Biochemist: What are the two sequences?

Structural biologist: The target is a YfiR family protein from Vibrio: MSFKSSSRWVTAIFSALLLFSPNVAGANFKPFQIKAVYIFRIANFVRWDNEDTKQTLTFCVEGAPKIKKVLGSIIEGKTIRSMPLQLGQLKISKSCDIVFIAQKDAKDMMTGDTLHRLTISDKKEFSKYGGVIELQTVSNKIKPKINLENAHLGNYTIGSNLLRIAVVEGY

The starting design is a 73-residue minibinder: SERERLRRELERYVRAVERAVERLEAGEGTKGEVYEAMFDAYQYAQNSDLAEEDLQEFERIMDEFDQRLLAQN

Computed backbone of the complex, before any changes:
Amino acid sequence: MSFKSSSRWVTAIFSALLLFSPNVAGANFKPFQIKAVYIFRIANFVRWDNEDTKQTLTFCVEGAPKIKKVLGSIIEGKTIRSMPLQLGQLKISKSCDIVFIAQKDAKDMMTGDTLHRLTISDKKEFSKYGGVIELQTVSNKIKPKINLENAHLGNYTIGSNLLRIAVVEGY
Amino acid sequence: SERERLRRELERYVRAVERAVERLEAGEGTKGEVYEAMFDAYQYAQNSDLAEEDLQEFERIMDEFDQRLLAQN
């Protein structure tokens, strides 16, 4: 199959029929993989106020080792707008620009300087903890929900292309 | 037809995933490239009015690619 022409393989398979599956996001592409790509893609739509002097763009992932591993493989050797991308750690890094916080850690970690970062979590009602972007799961689909009031605490601007595909709330 | 147009577009996304998997298997690409291609394919599939048969076949094909991806270190 994979050795053969992908066009013919895909075409032949698409002529087959009738299986019951109401959801495209089944067991073969895992939620943690989707979330990792979202974290990377969200960064493309965000502009930091100090980008002209920024040496790197740092992603910190707290409490989600599977997400961290996938994100690392996505960002390795890449740049966004000429800024090299790297992983960091919130508790030891002064330069976290984007912070993903696992739902179990969100209550405890949403304090202090973290409230001024671009924060992302899969925690339900993340905005009530001062969170900016919630990755919501609704009917097996993961979609961003953005609180603009909380985003205003940070030194970045969320681009309209992200806002257009997100559920937007707040001021 | 509209179904045929949507299926052809889905096929383009599926081919992108296959190319990324093949590059990874050849030592010329990364798992990250496969994850991004898969994401794009799933986003298209979720947001399009694809026929149920085409969606079910897509899911089967993606499972095969996921198995090949997981076989890589």
């Amino acid at each position: 199959m994979s050795f053969k022409s992908s066009s013919r393989w895909v075409t032949a398979i698409f002529s087959a029929l009738l299986l019951f599956s109401p959801n495209v996001a089944g067991a073969n592409f895992k939620p943690f993989q989707i979330k990792a790509v979202y974290i990377f893609r969200i960064a493309n739509f965000v502009r930091w106020d100090n980008e002209d002097t920024k040496q790197t763009l740092t992603f910190c992932v707290e409490g989600a080792p599977k997400i961290k591993k996938v994100l690392g493989s996505i960002i390795e050797g890449k740049t966004i707008r000429s800024m090299p991308l790297q992983l960091g750690q919130l508790k030891i890094s002064k330069s976290c620009d984007i912070v993903f916080i696992a739902q179990k850690d969100a209550k405890d970690m949403m304090t202090g300087d973290t409230l001024h970062r671009l924060t992302i979590s899969d925690k339900k009602e993340f905005s009530k903890y001062g969170g900016v972007i919630e990755l919501q799961t609704v009917s097996n689909k993961i979609k961003p929900k953005i609180n603009l009031e909380n985003a205003h605490l940070g030194n970045y601007t969320i681009g309209s292309n992200l806002l257009r595909i997100a559920v937007v709330e707040g001021y | 037809s509209e179904r045929e147009r949507l299926r052809r577009e889905l096929e383009r996304y599926v081919r992108a995933v296959e190319r990324a998997v093949e590059r990874l298997e050849a030592g010329e690409g990364t798992k990250g490239e496969v994850y991004e291609a898969m994401f794009d394919a799933y986003q298209y599939a979720q947001n399009s009015d694809l026929a149920e048969e085409d969606l079910q076949e897509f899911e089967r094909i993606m499972d095969e690619f996921d198995q090949r991806l997981l076989a890589q270190n």

Every structure and binding effect here is a model's prediction, with no assay behind it.

Biochemist: Where does the binder sit?

Structural biologist: Its second helix lies across a largely hydrophobic target surface formed by loop residue Phe29 and helical residues including Ile34, Val37, Tyr38, Val70 and Ile74. The target's Arg41, Lys78 and Lys141 add positive charge, and its Asn28 meets the binder's third helix.

Biochemist: What happens with Arg15→Tyr, Gly32→Trp, Glu36→Asp and Glu64→Val in the binder?

Structural biologist: Glu36, in helix 2, packs against the target's Phe40 and Ile74 and forms salt bridges with Arg41 and Lys78. Gly32 grazes target Ser73 and Ile74; the others make no lasting contact. The variant is predicted to bind far worse, with no reliable docking. Tryptophan may crowd the interface or aspartate fall short, but these effects cannot be separated.

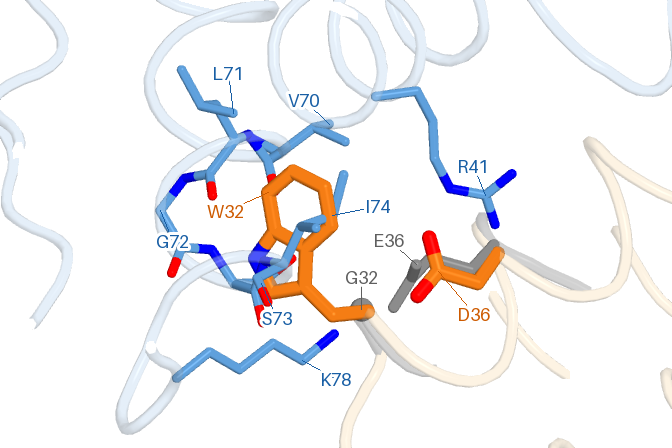
Gly32→Trp and Glu36→Asp overlaid on the earlier pose near target Arg41, Ile74 and Lys78, with old side chains gray, new ones orange and target residues blue. Only one of the repeated predictions is pictured each time, with dashes for its possible hydrogen bonds; some don't hold up in repeat predictions, and the text doesn't count them.

Biochemist: And Phe39→Gln alone?

Structural biologist: Phe39, midway along helix 2, rests against the target's Phe29, Ile34, Val37 and Tyr38. The calculation strongly disfavors the mutation and finds no convincing complex. A polar amide is probably a poor substitute for a ring among these hydrophobic side chains.

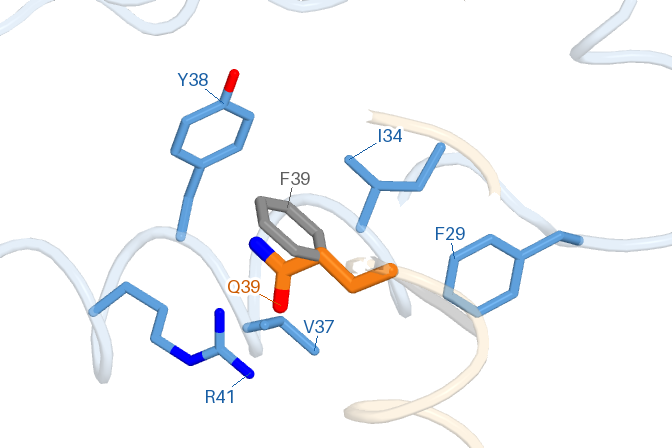
Phe39→Gln overlaid on the earlier pose beside target Phe29, Ile34, Val37 and Tyr38.

Biochemist: What about Gln46→Asp?

Structural biologist: Gln46, late in helix 2, lies against target Lys141 and hydrogen-bonds to it through its own backbone. The mutation is predicted to be deleterious. The binder shifts, yet aspartate keeps both interactions, so the contacts leave the loss unexplained. A nearby lysine does not guarantee that an acid helps.

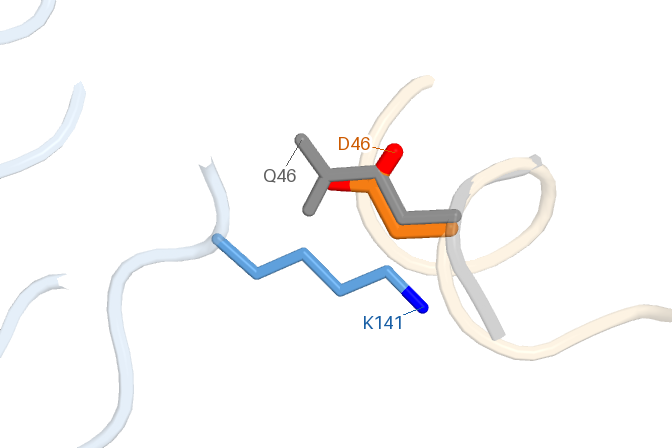
Gln46→Asp beside target Lys141, with the old binder overlaid on the new pose.

Biochemist: How do Gly32→Ala, Glu36→Asp, Ala45→Asn and Glu64→Ile fare?

Structural biologist: Gly32 skims target Ser73 and Ile74, Glu36 has its salt bridges, and the other two have no steady partner. This variant scores far below the parent sequence and lacks a trustworthy pose. Aspartate at 36 is again a suspect, though again untested alone.

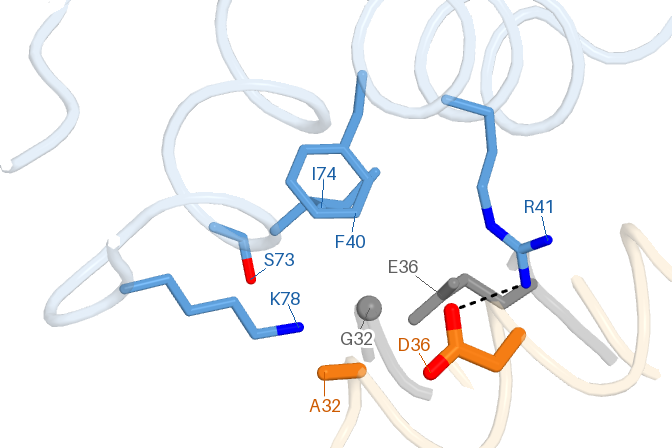
Glu36→Asp and Gly32→Ala near target Arg41, Ser73, Ile74 and Lys78.

Biochemist: What do Glu59→Asn and Asp66→Asn do in helix 3?

Structural biologist: Glu59's backbone hydrogen-bonds to target Asn28, while Asp66 brushes Asn28, Lys30 and Gln33. The pair is predicted to be beneficial, and becomes part of the parent sequence. The pose shifts, Asn59 loses steady contact, and Asn66 bonds to the backbone of target Asn28. Unlike a carboxylate, an amide can donate a hydrogen bond, which may suit this loop, though either mutation could be responsible.

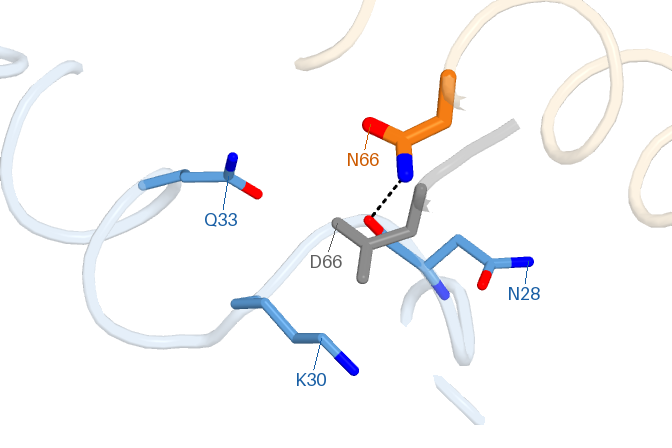
Asp66→Asn beside target Asn28, Lys30 and Gln33.

Biochemist: Suppose helix 2 takes Glu36→Ile, Phe39→Trp, Tyr42→Phe and Gln46→Phe?

Structural biologist: Glu36 pairs with target Arg41 and Lys78, Phe39 occupies the hydrophobic patch, Tyr42 touches target Phe29, and Gln46 meets target Lys141. Predicted binding is much worse, with no dependable placement. Tryptophan could be too large for the patch, but the cause is unresolved.

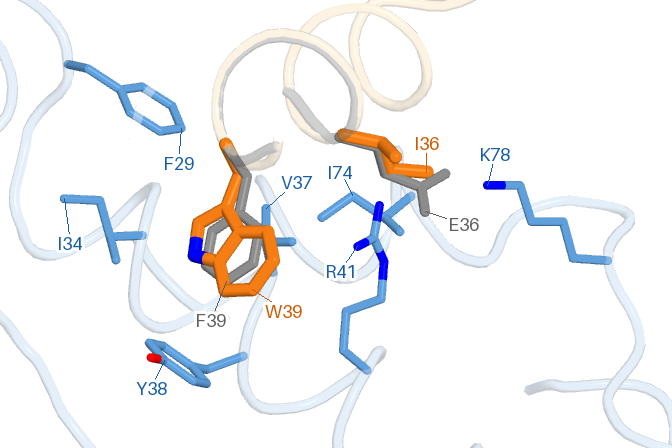
Phe39→Trp and Glu36→Ile overlaid on the earlier pose near target Ile34, Val37, Tyr38 and Arg41.

Biochemist: And Tyr35→His, Glu36→Gln, Glu52→Gln and Asn66→Leu?

Structural biologist: Tyr35, in helix 2, lies against the target's Gln33, Val70 and Ile74. Glu36 has its salt bridges, Asn66 its bond to target Asn28, and Glu52 no regular partner. The set is heavily disfavored, and the docking becomes uncertain. Histidine offers less hydrophobic surface and leucine's side chain cannot hydrogen-bond; either might contribute.

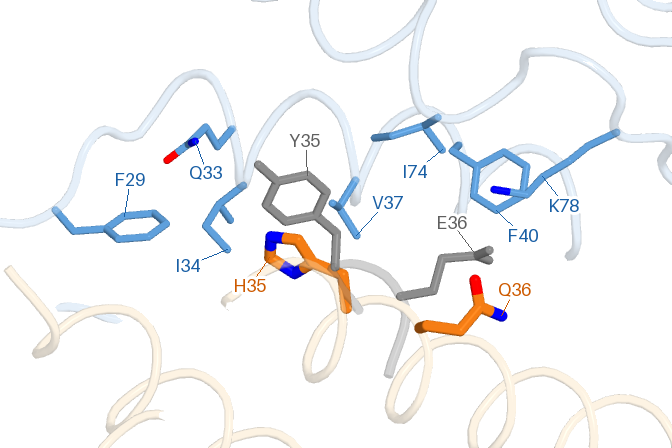
Tyr35→His and Glu36→Gln near target Gln33, Phe40, Ile74 and Lys78.

Biochemist: What about Tyr35→Leu, Met38→Phe, Phe39→Tyr and Gln56→Asn?

Structural biologist: Tyr35 covers target Val70 and Ile74, Met38 and Phe39 both touch target Phe29, and Gln56 has no stable contact. The variant scores far below the parent sequence. Tyr39 keeps the patch contacts, but Leu35 reaches only target Phe29 and Gln33, and Phe38 scarcely meets Phe29. The binder moves toward target Ser73 and Glu76 and releases Lys141. Losing the ring at 35 may let it slide.

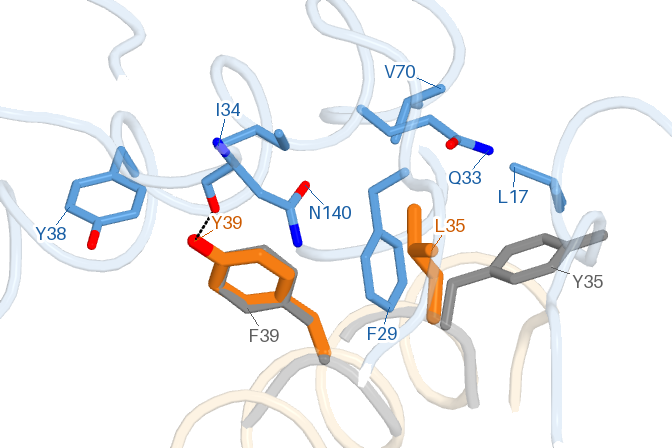
Phe39→Tyr and Tyr35→Leu near target Phe29, Gln33, Ile34 and Tyr38, with the old binder overlaid on the new pose.

Biochemist: Then Tyr35→Ser, Glu36→Tyr, Gln46→Glu and Gln56→Asn?

Structural biologist: Tyr35 and Glu36 flank target Ile74, Gln46 meets target Lys141, and Gln56 is unengaged. This is predicted to be severely deleterious, and no credible pose emerges. Serine would leave much of tyrosine's space empty, which is one plausible cause.

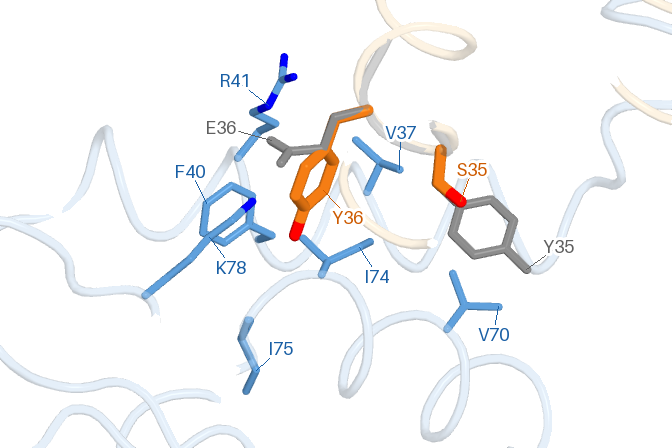
Glu36→Tyr and Tyr35→Ser overlaid on the earlier pose near target Arg41, Val70 and Ile74.

Biochemist: How about Phe39→Tyr, Tyr42→Gln, Gln46→Gly and Gln56→Asp?

Structural biologist: Phe39 and Tyr42 share target Phe29, Gln46 rests on target Lys141, and Gln56 has no fixed partner. The variant is predicted to bind worse. In a shifted pose, Tyr39 loses Phe29 while Gln42 keeps it, Gly46 hardly touches Lys141, and the binder's Asn66 loses its hydrogen bond. Thinner packing may explain it, and glycine also tends to weaken helices.

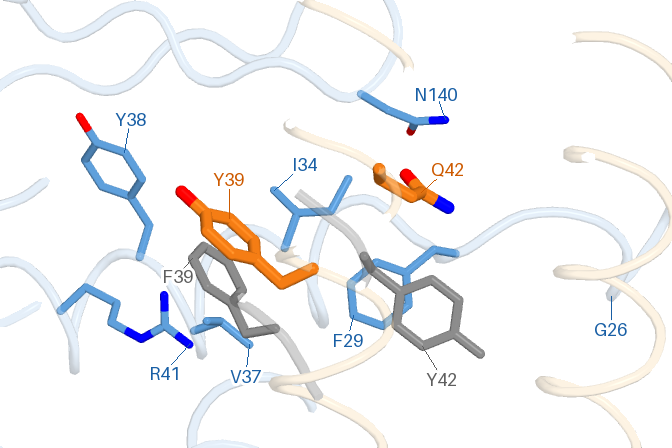
Phe39→Tyr and Tyr42→Gln near target Phe29, Ile34, Val37 and Tyr38.

Biochemist: What does Met62→Tyr do?

Structural biologist: Met62, in helix 3, has no steady contact with the target. The calculation favors the mutation, so it joins the parent sequence. Tyr62 packs against target Asn28 and Phe29, probably because its broad ring can cover that loop. As the pose adjusts, the binder's Tyr42 gains target Ile34 and a bond to the Ile142 backbone. The gain comes despite Met38 and Phe39 leaving target Phe29 and Asn66 losing its bond.

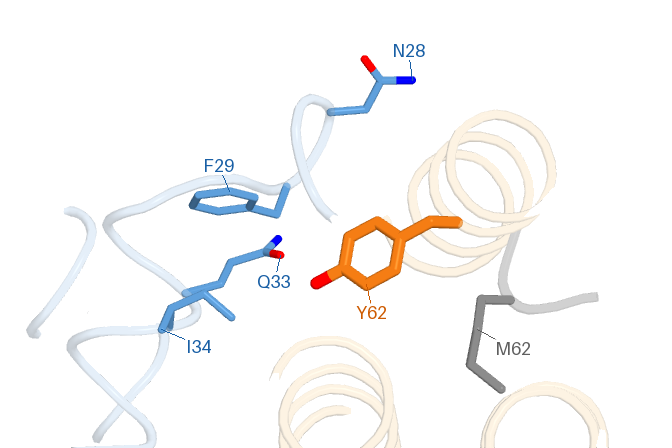
Met62→Tyr beside target Asn28, Phe29, Gln33 and Ile34.

Biochemist: And Glu36→His, Met38→Phe, Tyr42→Phe and Ala45→Ile?

Structural biologist: Glu36 retains its salt bridges, Met38 just grazes target Gln33, and Ala45 has no lasting contact. Tyr42 touches target Phe29 and Ile34 and bonds to the backbone at Asn140 and Ile142. The variant scores above the parent sequence, and all four mutations carry forward.

His36 keeps target Phe40 and hydrogen-bonds to Arg41, so the salt bridges appear dispensable here. Phe38 packs against target Gln33, Phe42 against Phe29, Ile34 and Ile142, and Ile45 against Phe29. The pose shifts, and the binder's Gln46 and Tyr62 gain bonds to the target backbone. Fuller hydrophobic packing is a likely reason, though no single mutation can be credited.

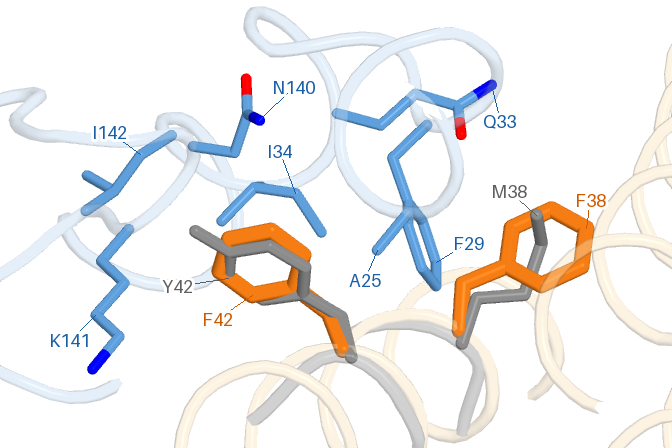
Tyr42→Phe and Met38→Phe near target Phe29, Gln33, Ile34 and Ile142.

Biochemist: What about Arg8→Gly?

Structural biologist: Arg8 sits in helix 1, without a steady target contact. The mutation is predicted to be neutral and is not kept. Glycine makes no contact either, consistent with a position outside the interface.

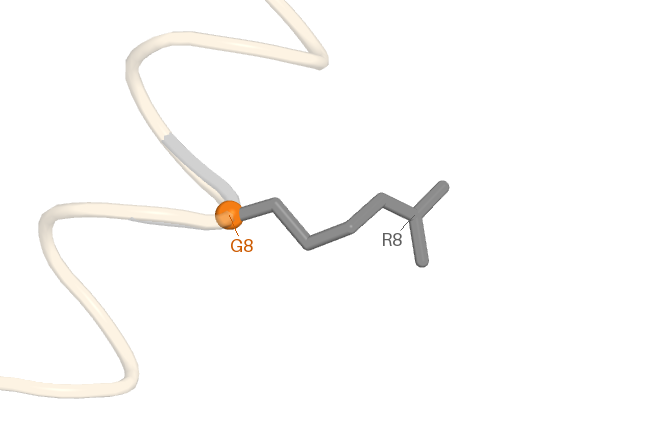
Arg8→Gly, with the old binder overlaid on the new pose and no target residue close enough to draw.

Biochemist: And Tyr44→Phe?

Structural biologist: Tyr44 is in helix 2 but does not engage the target. The variant scores about level with the parent sequence, which stays. Phe44 is equally unengaged, so the hydroxyl seems unimportant, although the binder's Phe38 slips off target Gln33.

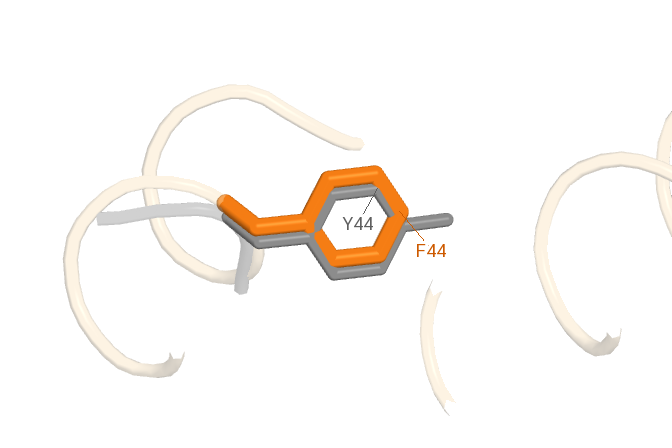
Tyr44→Phe, with no target residue close enough to draw.

Biochemist: Does Gln43→Ile change anything?

Structural biologist: Gln43, in helix 2, hydrogen-bonds to target Tyr38. The calculation is essentially indifferent, and glutamine remains. Ile43 packs against that tyrosine instead, perhaps offsetting the lost bond. The binder's Phe38 again loses target Gln33 at no evident cost.

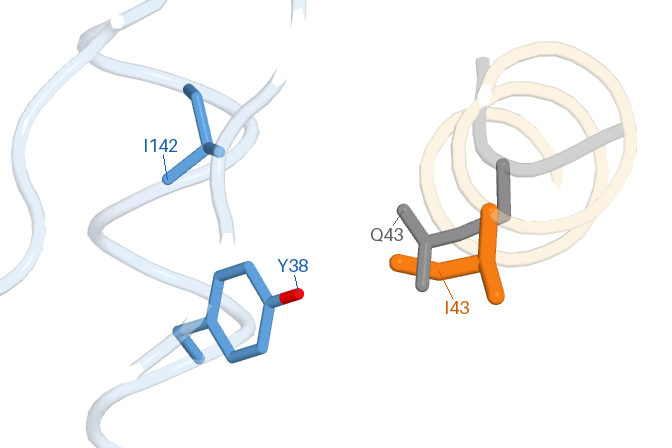
Gln43→Ile beside target Tyr38 and Ile142.

Biochemist: What happens with Tyr35→Ile, Gln46→Arg, Leu55→Gln and Gln56→His?

Structural biologist: Tyr35 now spans target Gln33, Val70, Ser73 and Ile74, while Gln46 engages Lys141 and the Ile142 backbone. Leu55 brushes target Ala25, and Gln56 has no steady partner. The variant is predicted to bind far worse, without a settled pose. Isoleucine lacks tyrosine's reach, and arginine might repel target Lys141.

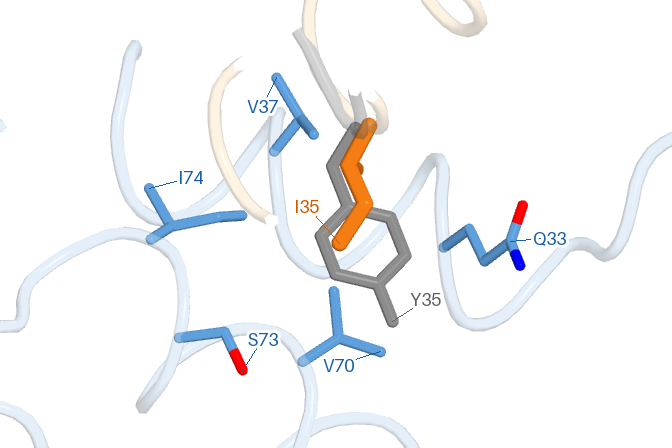
Tyr35→Ile overlaid on the earlier pose near target Gln33, Val70, Ser73 and Ile74.

Biochemist: And Tyr35→Asn with Arg60→Tyr?

Structural biologist: Tyr35 holds that same surface, whereas Arg60, in helix 3, makes no consistent contact. The pair is strongly disfavored, and the model cannot place the binder reliably. Losing Tyr35 is the likelier cause, since a small amide would cover target Val70 and Ile74 poorly, though Tyr60 cannot be excluded.

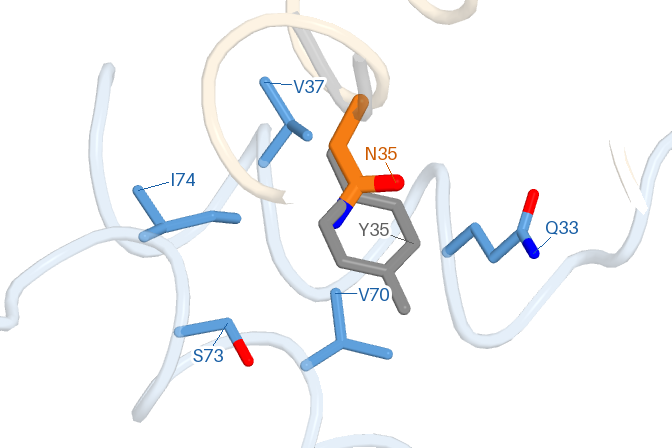
Tyr35→Asn overlaid on the earlier pose near target Gln33, Val70, Ser73 and Ile74.

Biochemist: Which design comes out best overall?

Structural biologist: The one carrying Glu36→His, Met38→Phe, Tyr42→Phe, Ala45→Ile, Glu59→Asn, Met62→Tyr and Asp66→Asn. It is predicted to bind far better than the start, with a confidently modelled interface: SERERLRRELERYVRAVERAVERLEAGEGTKGEVYHAFFDAFQYIQNSDLAEEDLQEFNRIYDEFNQRLLAQN

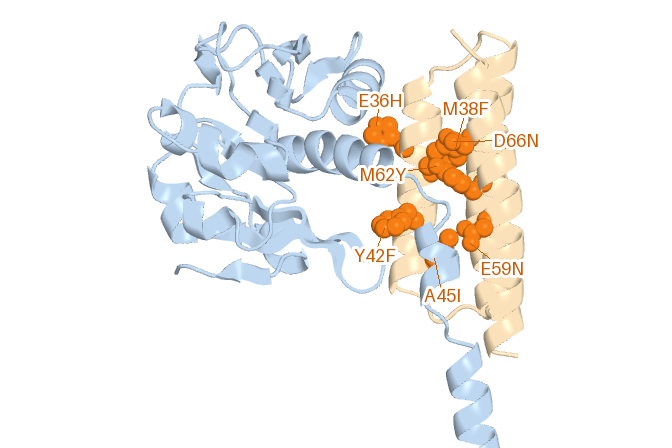
The final complex, with the target pale blue, the binder pale orange and side chains that differ from the start as orange spheres.

Biochemist: So what does this target want from a binder?

Structural biologist: The predictions favor a hydrophobic, aromatic face on helix 2. Phe39 against target Ile34, Val37 and Tyr38 has the most direct support. Tyr35 over target Val70 and Ile74 also looks important: every variant replacing it scores far lower, though each carries other mutations. Target Phe29 is best served by surrounding it with the binder's Phe42, Ile45, Phe58 and Tyr62, the last being favored on its own.

Around that core, the calculation favors polar partners: the binder's His36 and Asp40 for target Arg41, Gln46 for Lys141 and the Ile142 backbone, and Asn59, Asp63 and Asn66 for Asn28 and Gln33. Binder positions 8, 43 and 44 tolerate the substitutions tried. The predictions argue against glutamine at 39, aspartate at 46 and, less directly, smaller side chains at 35 or larger rings at 39.